# Mutating an antibody against a bacterial antitoxin

The target, the antidote component of a bacterial toxin-antitoxin system: MTDWQDRISIDPNVCHGRPCIKGTRIWVSLIVDNLAEGISEQELLAAYPQLTIEDIRAALAYAAEMTRERIIPIPAKATGA

The starting antibody Fv: VH: EVQLVESGGGLVQPGGSLRLSCAASEFSVSSNAMSWVRQAPGKGLEWVSVIFSDGTTYYADSVKGRFTISRDNSKNTLYLQMNSLRAEDTGVYYCARRLLARLDYWGQGTLVTVSS VL: DIQMTQSPSSLSASVGDRVTITCQASQDVRHKLNWYQQKPGKAPKLLIFDAQLSSTGVPSRFSASGSGTDFTFTISSLQPEDIATYYCHQGYTVRTTFGQGTRLEIK

Predicted complex (target, then binder):
Amino acid sequence: MTDWQDRISIDPNVCHGRPCIKGTRIWVSLIVDNLAEGISEQELLAAYPQLTIEDIRAALAYAAEMTRERIIPIPAKATGA
Amino acid sequence: EVQLVESGGGLVQPGGSLRLSCAASEFSVSSNAMSWVRQAPGKGLEWVSVIFSDGTTYYADSVKGRFTISRDNSKNTLYLQMNSLRAEDTGVYYCARRLLARLDYWGQGTLVTVSS
Amino acid sequence: DIQMTQSPSSLSASVGDRVTITCQASQDVRHKLNWYQQKPGKAPKLLIFDAQLSSTGVPSRFSASGSGTDFTFTISSLQPEDIATYYCHQGYTVRTTFGQGTRLEIK
Repeated sequence: MTDWQDRISIDPNVCHGRPCIKGTRIWVSLIVDNLAEGISEQELLAAYPQLTIEDIRAALAYAAEMTRERIIPIPAKATGA
Repeated sequence: EVQLVESGGGLVQPGGSLRLSCAASEFSVSSNAMSWVRQAPGKGLEWVSVIFSDGTTYYADSVKGRFTISRDNSKNTLYLQMNSLRAEDTGVYYCARRLLARLDYWGQGTLVTVSS
Repeated sequence: DIQMTQSPSSLSASVGDRVTITCQASQDVRHKLNWYQQKPGKAPKLLIFDAQLSSTGVPSRFSASGSGTDFTFTISSLQPEDIATYYCHQGYTVRTTFGQGTRLEIK
């Protein structure tokens, strides 16, 4: 089984309970944020030698699953509370 | 082992010019973002300039119009041309490689003294 | 430009002490906050990047945390060789900025 779940960990003692690449302290959100800013997979691999291409794909798969489980409101939402 | 070696510092009068060099080994300056950071005596670090791999350059306001960052790919060398030097430009000048948000390798620095 | 404010500006502590330095950004810099160590007469050396990741070879007594605007750097058990000035640095913008530095001395 080469599921993305095998590459993600949630451990209160490592990443404060945030999703991380297993065996590292690198947040899934760090990977996704960089990709969203236009940083390539190759640049990420060079900048974070702990990562493999499979880890980057796992971070994307985690994010995709989150979008199937949750809906994040688009910015027209009221901001008084 | 990655190394950055600065040279070209020295004593120069106000209004004068100086060109700093930074020779790189174990990586290509043309394929990486490269920065200059300076430090006045007894003071903190101040970012000066960056050149990105695509050739785009940016400068701190305090040096814009007077300093020019450039590189020579055949010599694998980064340059900082400093014109119209002022006393406040005095300090140690470091070259550094920028990897995404961080400066992961630094040279030893070269001293620039601007004094009448 | 984004202003980075470190606290304290200088600090004196004993070997074995826990040392904490804080850094506050004037704007949200996400996780893009780095910490450098500069020993007297030497170039800065990257210790921590992206708020909490350790650079290669950095002893485990060095750690950091934070995101957004408030960041903390910690030395869990101060050693004599840790005498240095420590700088925070935001790399969120192209025009990066450094904190003013924290000079650390041993009592």

The site combines the target's helical residues L30, D33, N34, E37, L44 and A47 with loop residues V14, H16, R25, I26, W27, I39 and Y48. Antibody residues are always marked heavy or light, and unmarked residues are the target's. Numbering is sequential along each chain.

Every structure here, and every gain, loss or tie, is computed rather than measured. Each step is compared with the baseline, the best design so far.

## Step 1: light V29->I and light Q52->H

Q: Light V29 in CDR-L1 has no steady target contact. Light Q52 in CDR-L2 hydrogen-bonds to R25 and rests against W27. Are these mutations good or bad for binding?

A: Good, by prediction, and both enter the baseline. Light I29 makes no steady contact either. Light H52 stays against W27 and hydrogen-bonds with R25, now also through its own backbone, while light R30 gains a salt bridge to E37. The loops may sit better, but neither mutation can claim the credit alone.

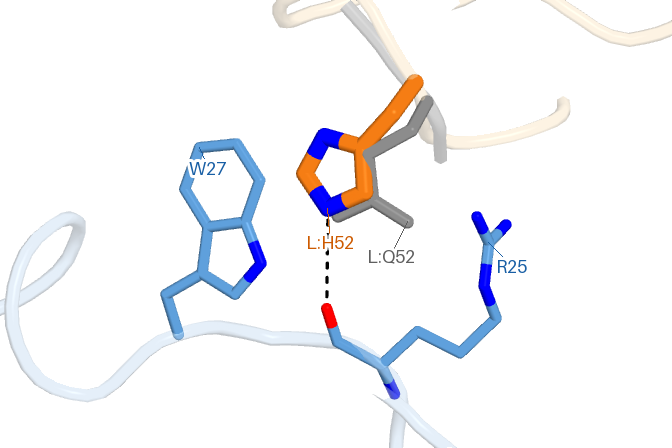
Light Q52->H beside R25 and W27, with the old side chain gray, the new one orange and target residues blue. Here and below, any dashes link polar atoms that lie close in one sampled model; the text counts only contacts that most of the models share.

## Step 2: light R30->Y and light D50->M

Q: Light R30 pairs with E37. Light D50 in CDR-L2 touches L30 and Y48 and hydrogen-bonds to the latter. Can I order this variant without worrying about losing binding?

A: No, predicted binding drops sharply, and the antibody cannot be placed reliably. Removing a positive charge and a hydrogen-bond acceptor together may be the cause.

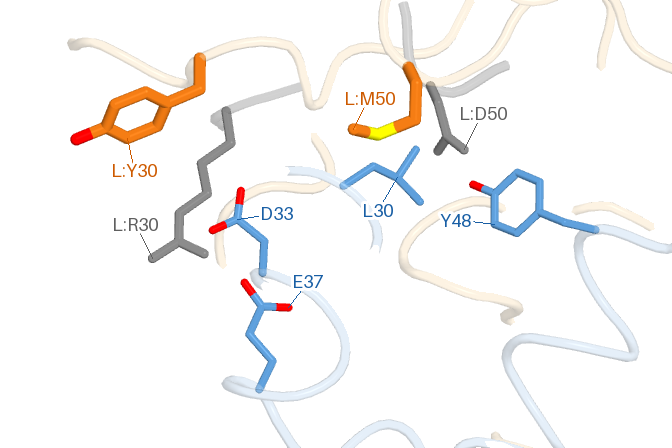
Light D50->M and light R30->Y with L30, D33, E37 and Y48.

## Step 3: heavy L99->Q and light L53->F

Q: Heavy L99 in CDR-H3 leans on A47, and light L53 in CDR-L2 nestles against R25, I26 and Y48. Is this variant affinity-enhancing, affinity-reducing or neutral?

A: Strongly affinity-reducing in the model, with no dependable pose. Glutamine may be too polar for A47, or phenylalanine too bulky for its niche.

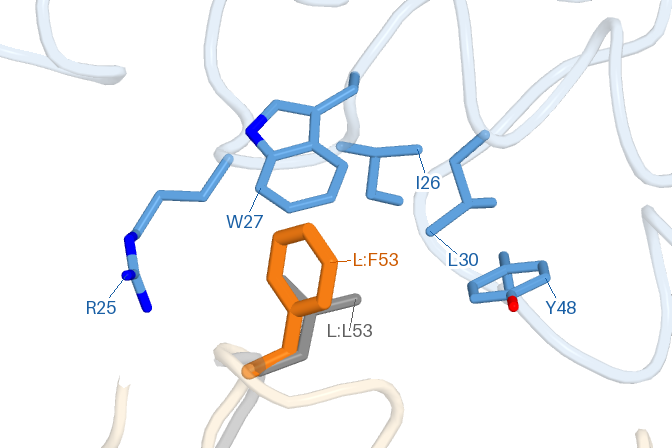
Light L53->F, overlaid on the baseline pose, near R25, I26 and Y48.

## Step 4: heavy R102->L and light H52->E

Q: Heavy R102 in CDR-H3 hydrogen-bonds to the backbone of A47, while light H52 engages R25 and W27. Would these mutations disrupt binding?

A: Yes, severe disruption is predicted, and the binding mode is uncertain. Leucine's side chain cannot donate a hydrogen bond, and any attraction between glutamate and R25 apparently fails to compensate.

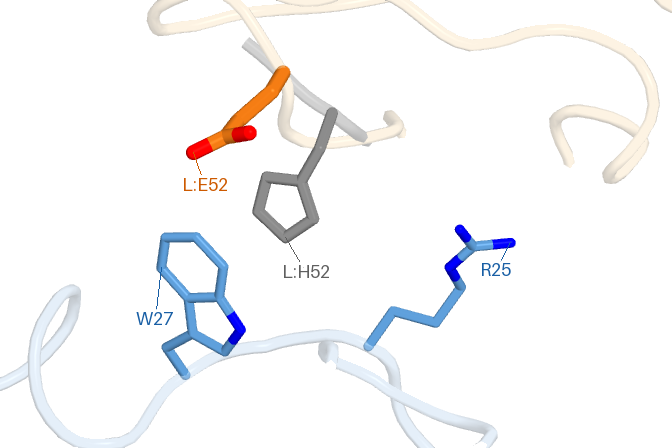
Light H52->E beside R25 and W27.

## Step 5: heavy L99->I and light H52->I

Q: Heavy L99 touches A47, and light H52 meets R25 and W27. Does this give a stronger binder, a weaker binder or no change?

A: Essentially no predicted change, so the baseline stays. Heavy I99 still touches A47. Light I52 lies against H16, R25 and W27 and keeps its own backbone hydrogen bond to R25. Extra packing may offset the lost polar side chain.

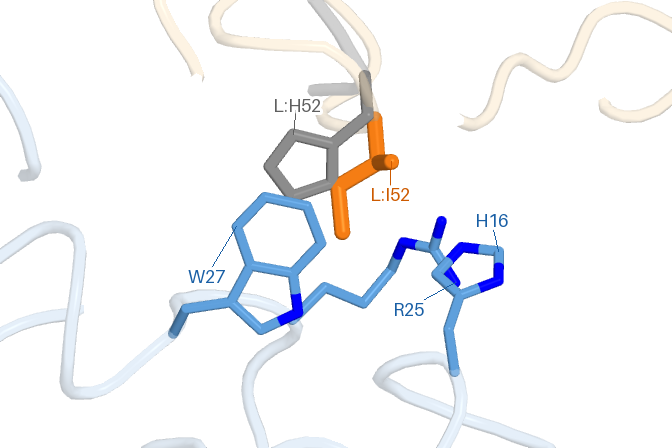
Light H52->I among H16, R25 and W27.

## Step 6: heavy R102->K and light H31->D

Q: Heavy R102 bonds to A47's backbone, and light H31 in CDR-L1 rests on W27 and L30. Should this count as a gain-of-binding variant?

A: No, it is computed to lose heavily, with no trustworthy placement. Lysine keeps the charge but may lack arginine's reach. Aspartate could also be to blame, bringing negative charge to a hydrophobic patch near the acidic D33.

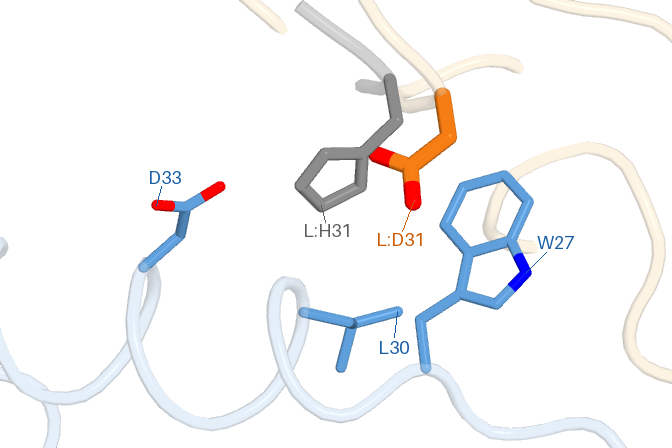
Light H31->D near W27, L30 and D33.

## Step 7: heavy L100->Y and heavy R102->L

Q: In CDR-H3, heavy L100 fits against I39, A47 and Y48, and heavy R102 bonds to A47's backbone. Is replacing both good or bad for binding?

A: Very bad, as modelled, and no convincing complex emerges. Tyrosine may crowd the hydrophobic hollow just as the nearby hydrogen bond is removed.

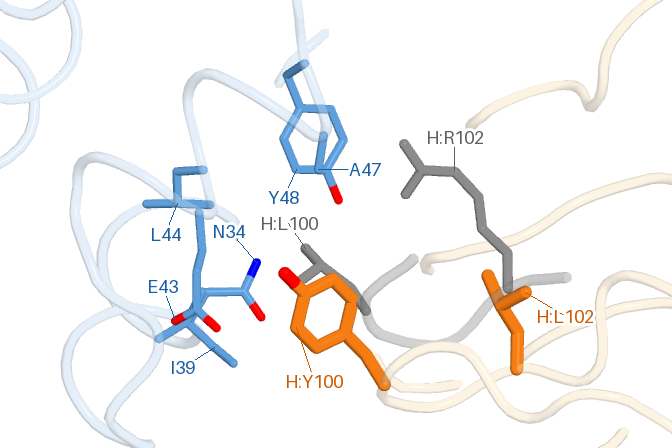
Heavy L100->Y and heavy R102->L near I39, L44, A47 and Y48.

## Step 8: light R30->Y and light F49->L

Q: Light R30 forms a salt bridge with E37, and light F49, a framework residue, lies against Y48. Can I order this one and expect binding to hold?

A: No, expect a steep fall, with the pose left in doubt. Losing the charge pair, the aromatic contact or both could account for it.

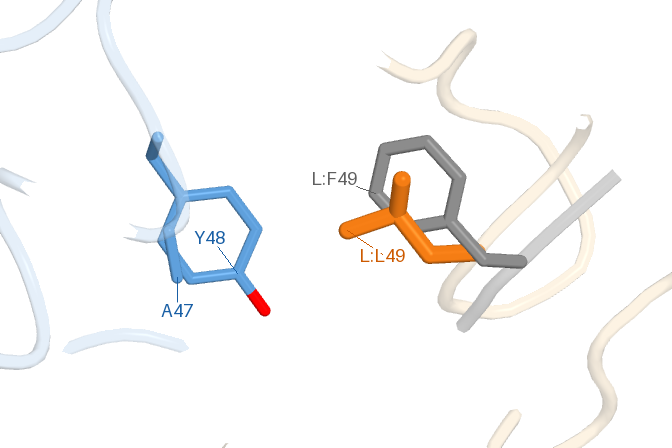
Light F49->L beside A47 and Y48.

## Step 9: heavy L100->F and light F49->W

Q: Heavy L100 touches I39, A47 and Y48, and light F49 also touches Y48. Do larger side chains enhance affinity, reduce it or leave it alone?

A: Predicted affinity is greatly reduced, and the placement is unreliable. Enlarging both neighbours of Y48 may overfill the space around it.

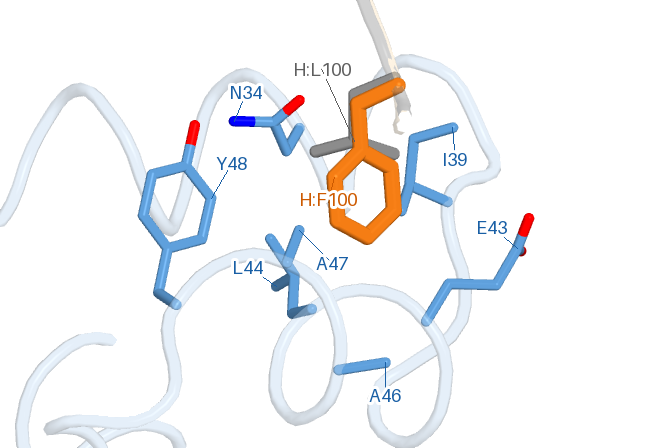
Heavy L100->F, overlaid on the baseline pose, near I39, L44, A47 and Y48.

## Step 10: heavy L100->F and light R30->L

Q: Heavy L100 sits against I39, A47 and Y48, while light R30 pairs with E37. Would this combination disrupt binding?

A: Yes, modelled binding weakens. Heavy F100 keeps the old contacts and adds E43 and L44, but light L30 only grazes D33 and E37, and light D50 no longer nestles against Y48. The wider contact seemingly cannot repay these losses.

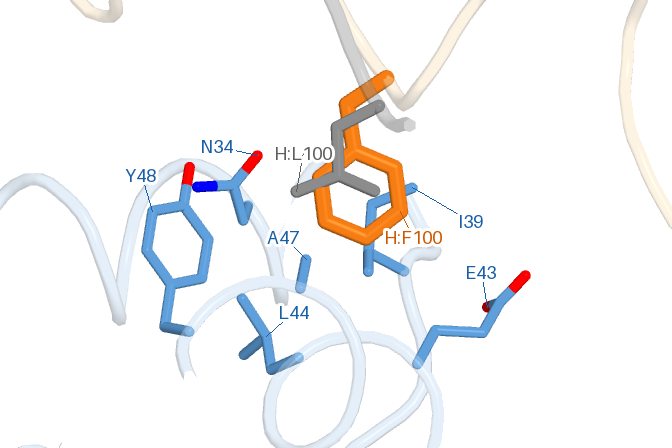
Heavy L100->F among I39, E43, L44, A47 and Y48.

## Step 11: heavy L99->V and light R30->K

Q: Heavy L99 contacts A47, and light R30 pairs with E37. Which bin fits: stronger, weaker or unchanged?

A: About unchanged by prediction, so the baseline stands. Heavy V99 still reaches A47, and light K30 keeps the salt bridge. Preserving aliphatic character at one position and positive charge at the other appears sufficient.

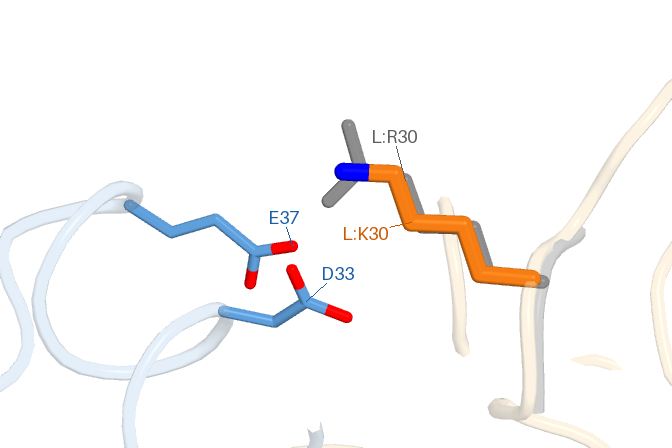
Light R30->K near D33 and E37.

## Step 12: heavy F52->Y and light H52->N

Q: Heavy F52 in CDR-H2 has no steady target contact, whereas light H52 engages R25 and W27. Is this a gain-of-binding variant?

A: No, it is predicted to lose binding. Heavy Y52 also lacks steady contact, and light N52 retains only its backbone hydrogen bond to R25. Lost packing against W27 is a plausible cause, since glutamine, histidine and isoleucine all provide it.

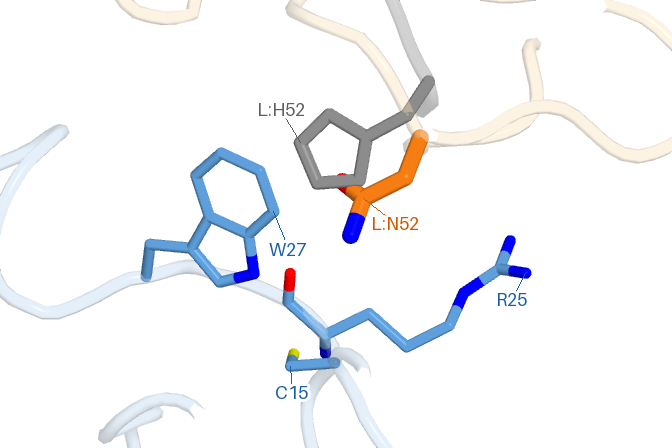
Light H52->N near C15, R25 and W27.

## Step 13: heavy L100->Y and light D50->R

Q: Heavy L100 touches I39, A47 and Y48. Light D50 touches L30 and hydrogen-bonds to Y48. Are the replacements good or bad for binding?

A: Very bad in the prediction, which settles on no credible pose. Both are larger, and arginine reverses the charge, so the fit around Y48 probably suffers.

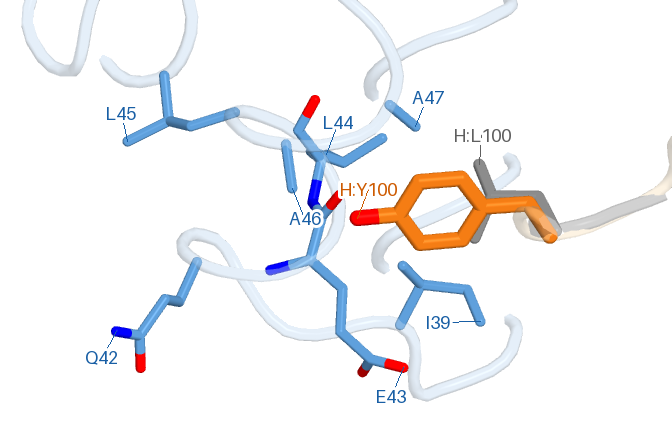
Heavy L100->Y, overlaid on the baseline pose, near I39, E43, L44 and A47.

## Step 14: heavy L99->I and light A51->I

Q: Heavy L99 rests on A47, and light A51 in CDR-L2 has no steady target contact. Can I order this pair without risking binding?

A: Yes, predicted binding improves greatly, and both mutations join the baseline. Heavy I99 keeps the A47 contact, light I51 now reaches W27, and light H52 gains a hydrogen bond to R25. Hydrophobic contact with the tryptophan ring is an appealing explanation, though neither mutation is tested alone.

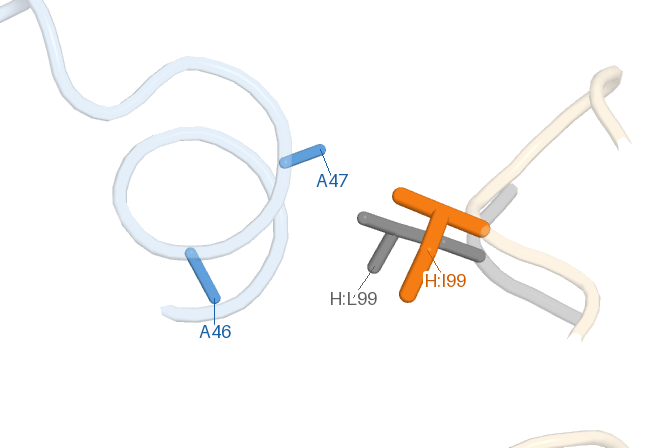
Heavy L99->I beside A46 and A47.

## Step 15: heavy R102->W and light D50->M

Q: Heavy R102 hydrogen-bonds to A47's backbone. Light D50 hydrogen-bonds to Y48 and touches both it and L30. Is this variant affinity-enhancing, affinity-reducing or neutral?

A: Strongly affinity-reducing, as computed. Heavy W102 lies against A47 and Y48, light M50 touches only L30, and heavy L100 loses contact with Y48. Hydrophobic bulk seems a poor substitute for the vanished hydrogen bonds.

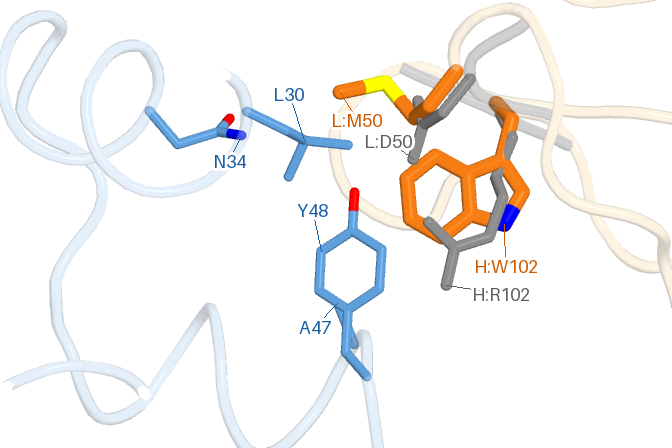
Light D50->M and heavy R102->W with L30, N34, A47 and Y48.

## What this target wants

The best design comes from step 14 and carries heavy L99->I, light V29->I, light A51->I and light Q52->H. It is predicted to bind far better than the start, with moderate confidence in the interface.

Its sequences: VH: EVQLVESGGGLVQPGGSLRLSCAASEFSVSSNAMSWVRQAPGKGLEWVSVIFSDGTTYYADSVKGRFTISRDNSKNTLYLQMNSLRAEDTGVYYCARRILARLDYWGQGTLVTVSS VL: DIQMTQSPSSLSASVGDRVTITCQASQDIRHKLNWYQQKPGKAPKLLIFDIHLSSTGVPSRFSASGSGTDFTFTISSLQPEDIATYYCHQGYTVRTTFGQGTRLEIK

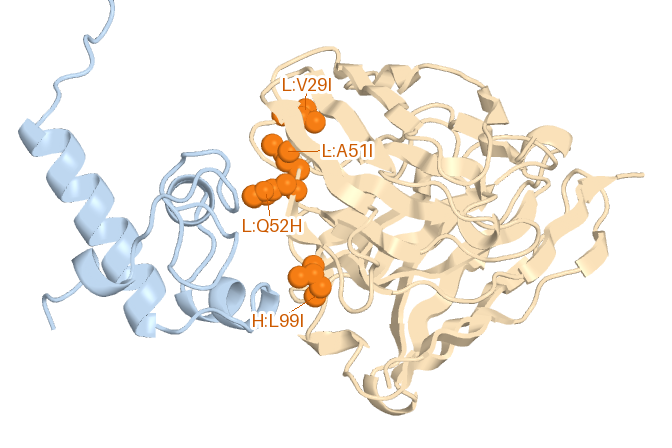
The final complex, with the target pale blue, the antibody pale orange and the mutated side chains as orange spheres.

Because mutations come in pairs, preferences at single positions are inferences. Around A47 and Y48, the predictions favor an aliphatic residue at heavy 99, leucine at heavy 100 and light 53, and phenylalanine at light 49. They also favor keeping the hydrogen bonds from heavy R102 to A47's backbone and from light D50 to Y48.

Near R25 and W27, they favor isoleucine at light 51 and a side chain at light 52 that covers W27, such as histidine or isoleucine. Light H31 rests on L30. The acidic helix suits positive charge, with arginine or lysine at light 30. In the final model, light R30 pairs with D33 and light K32 with E37.

The predictions argue against crowding Y48 with larger rings, trading hydrogen bonds or salt bridges for hydrophobic bulk, and placing acidic side chains beside W27.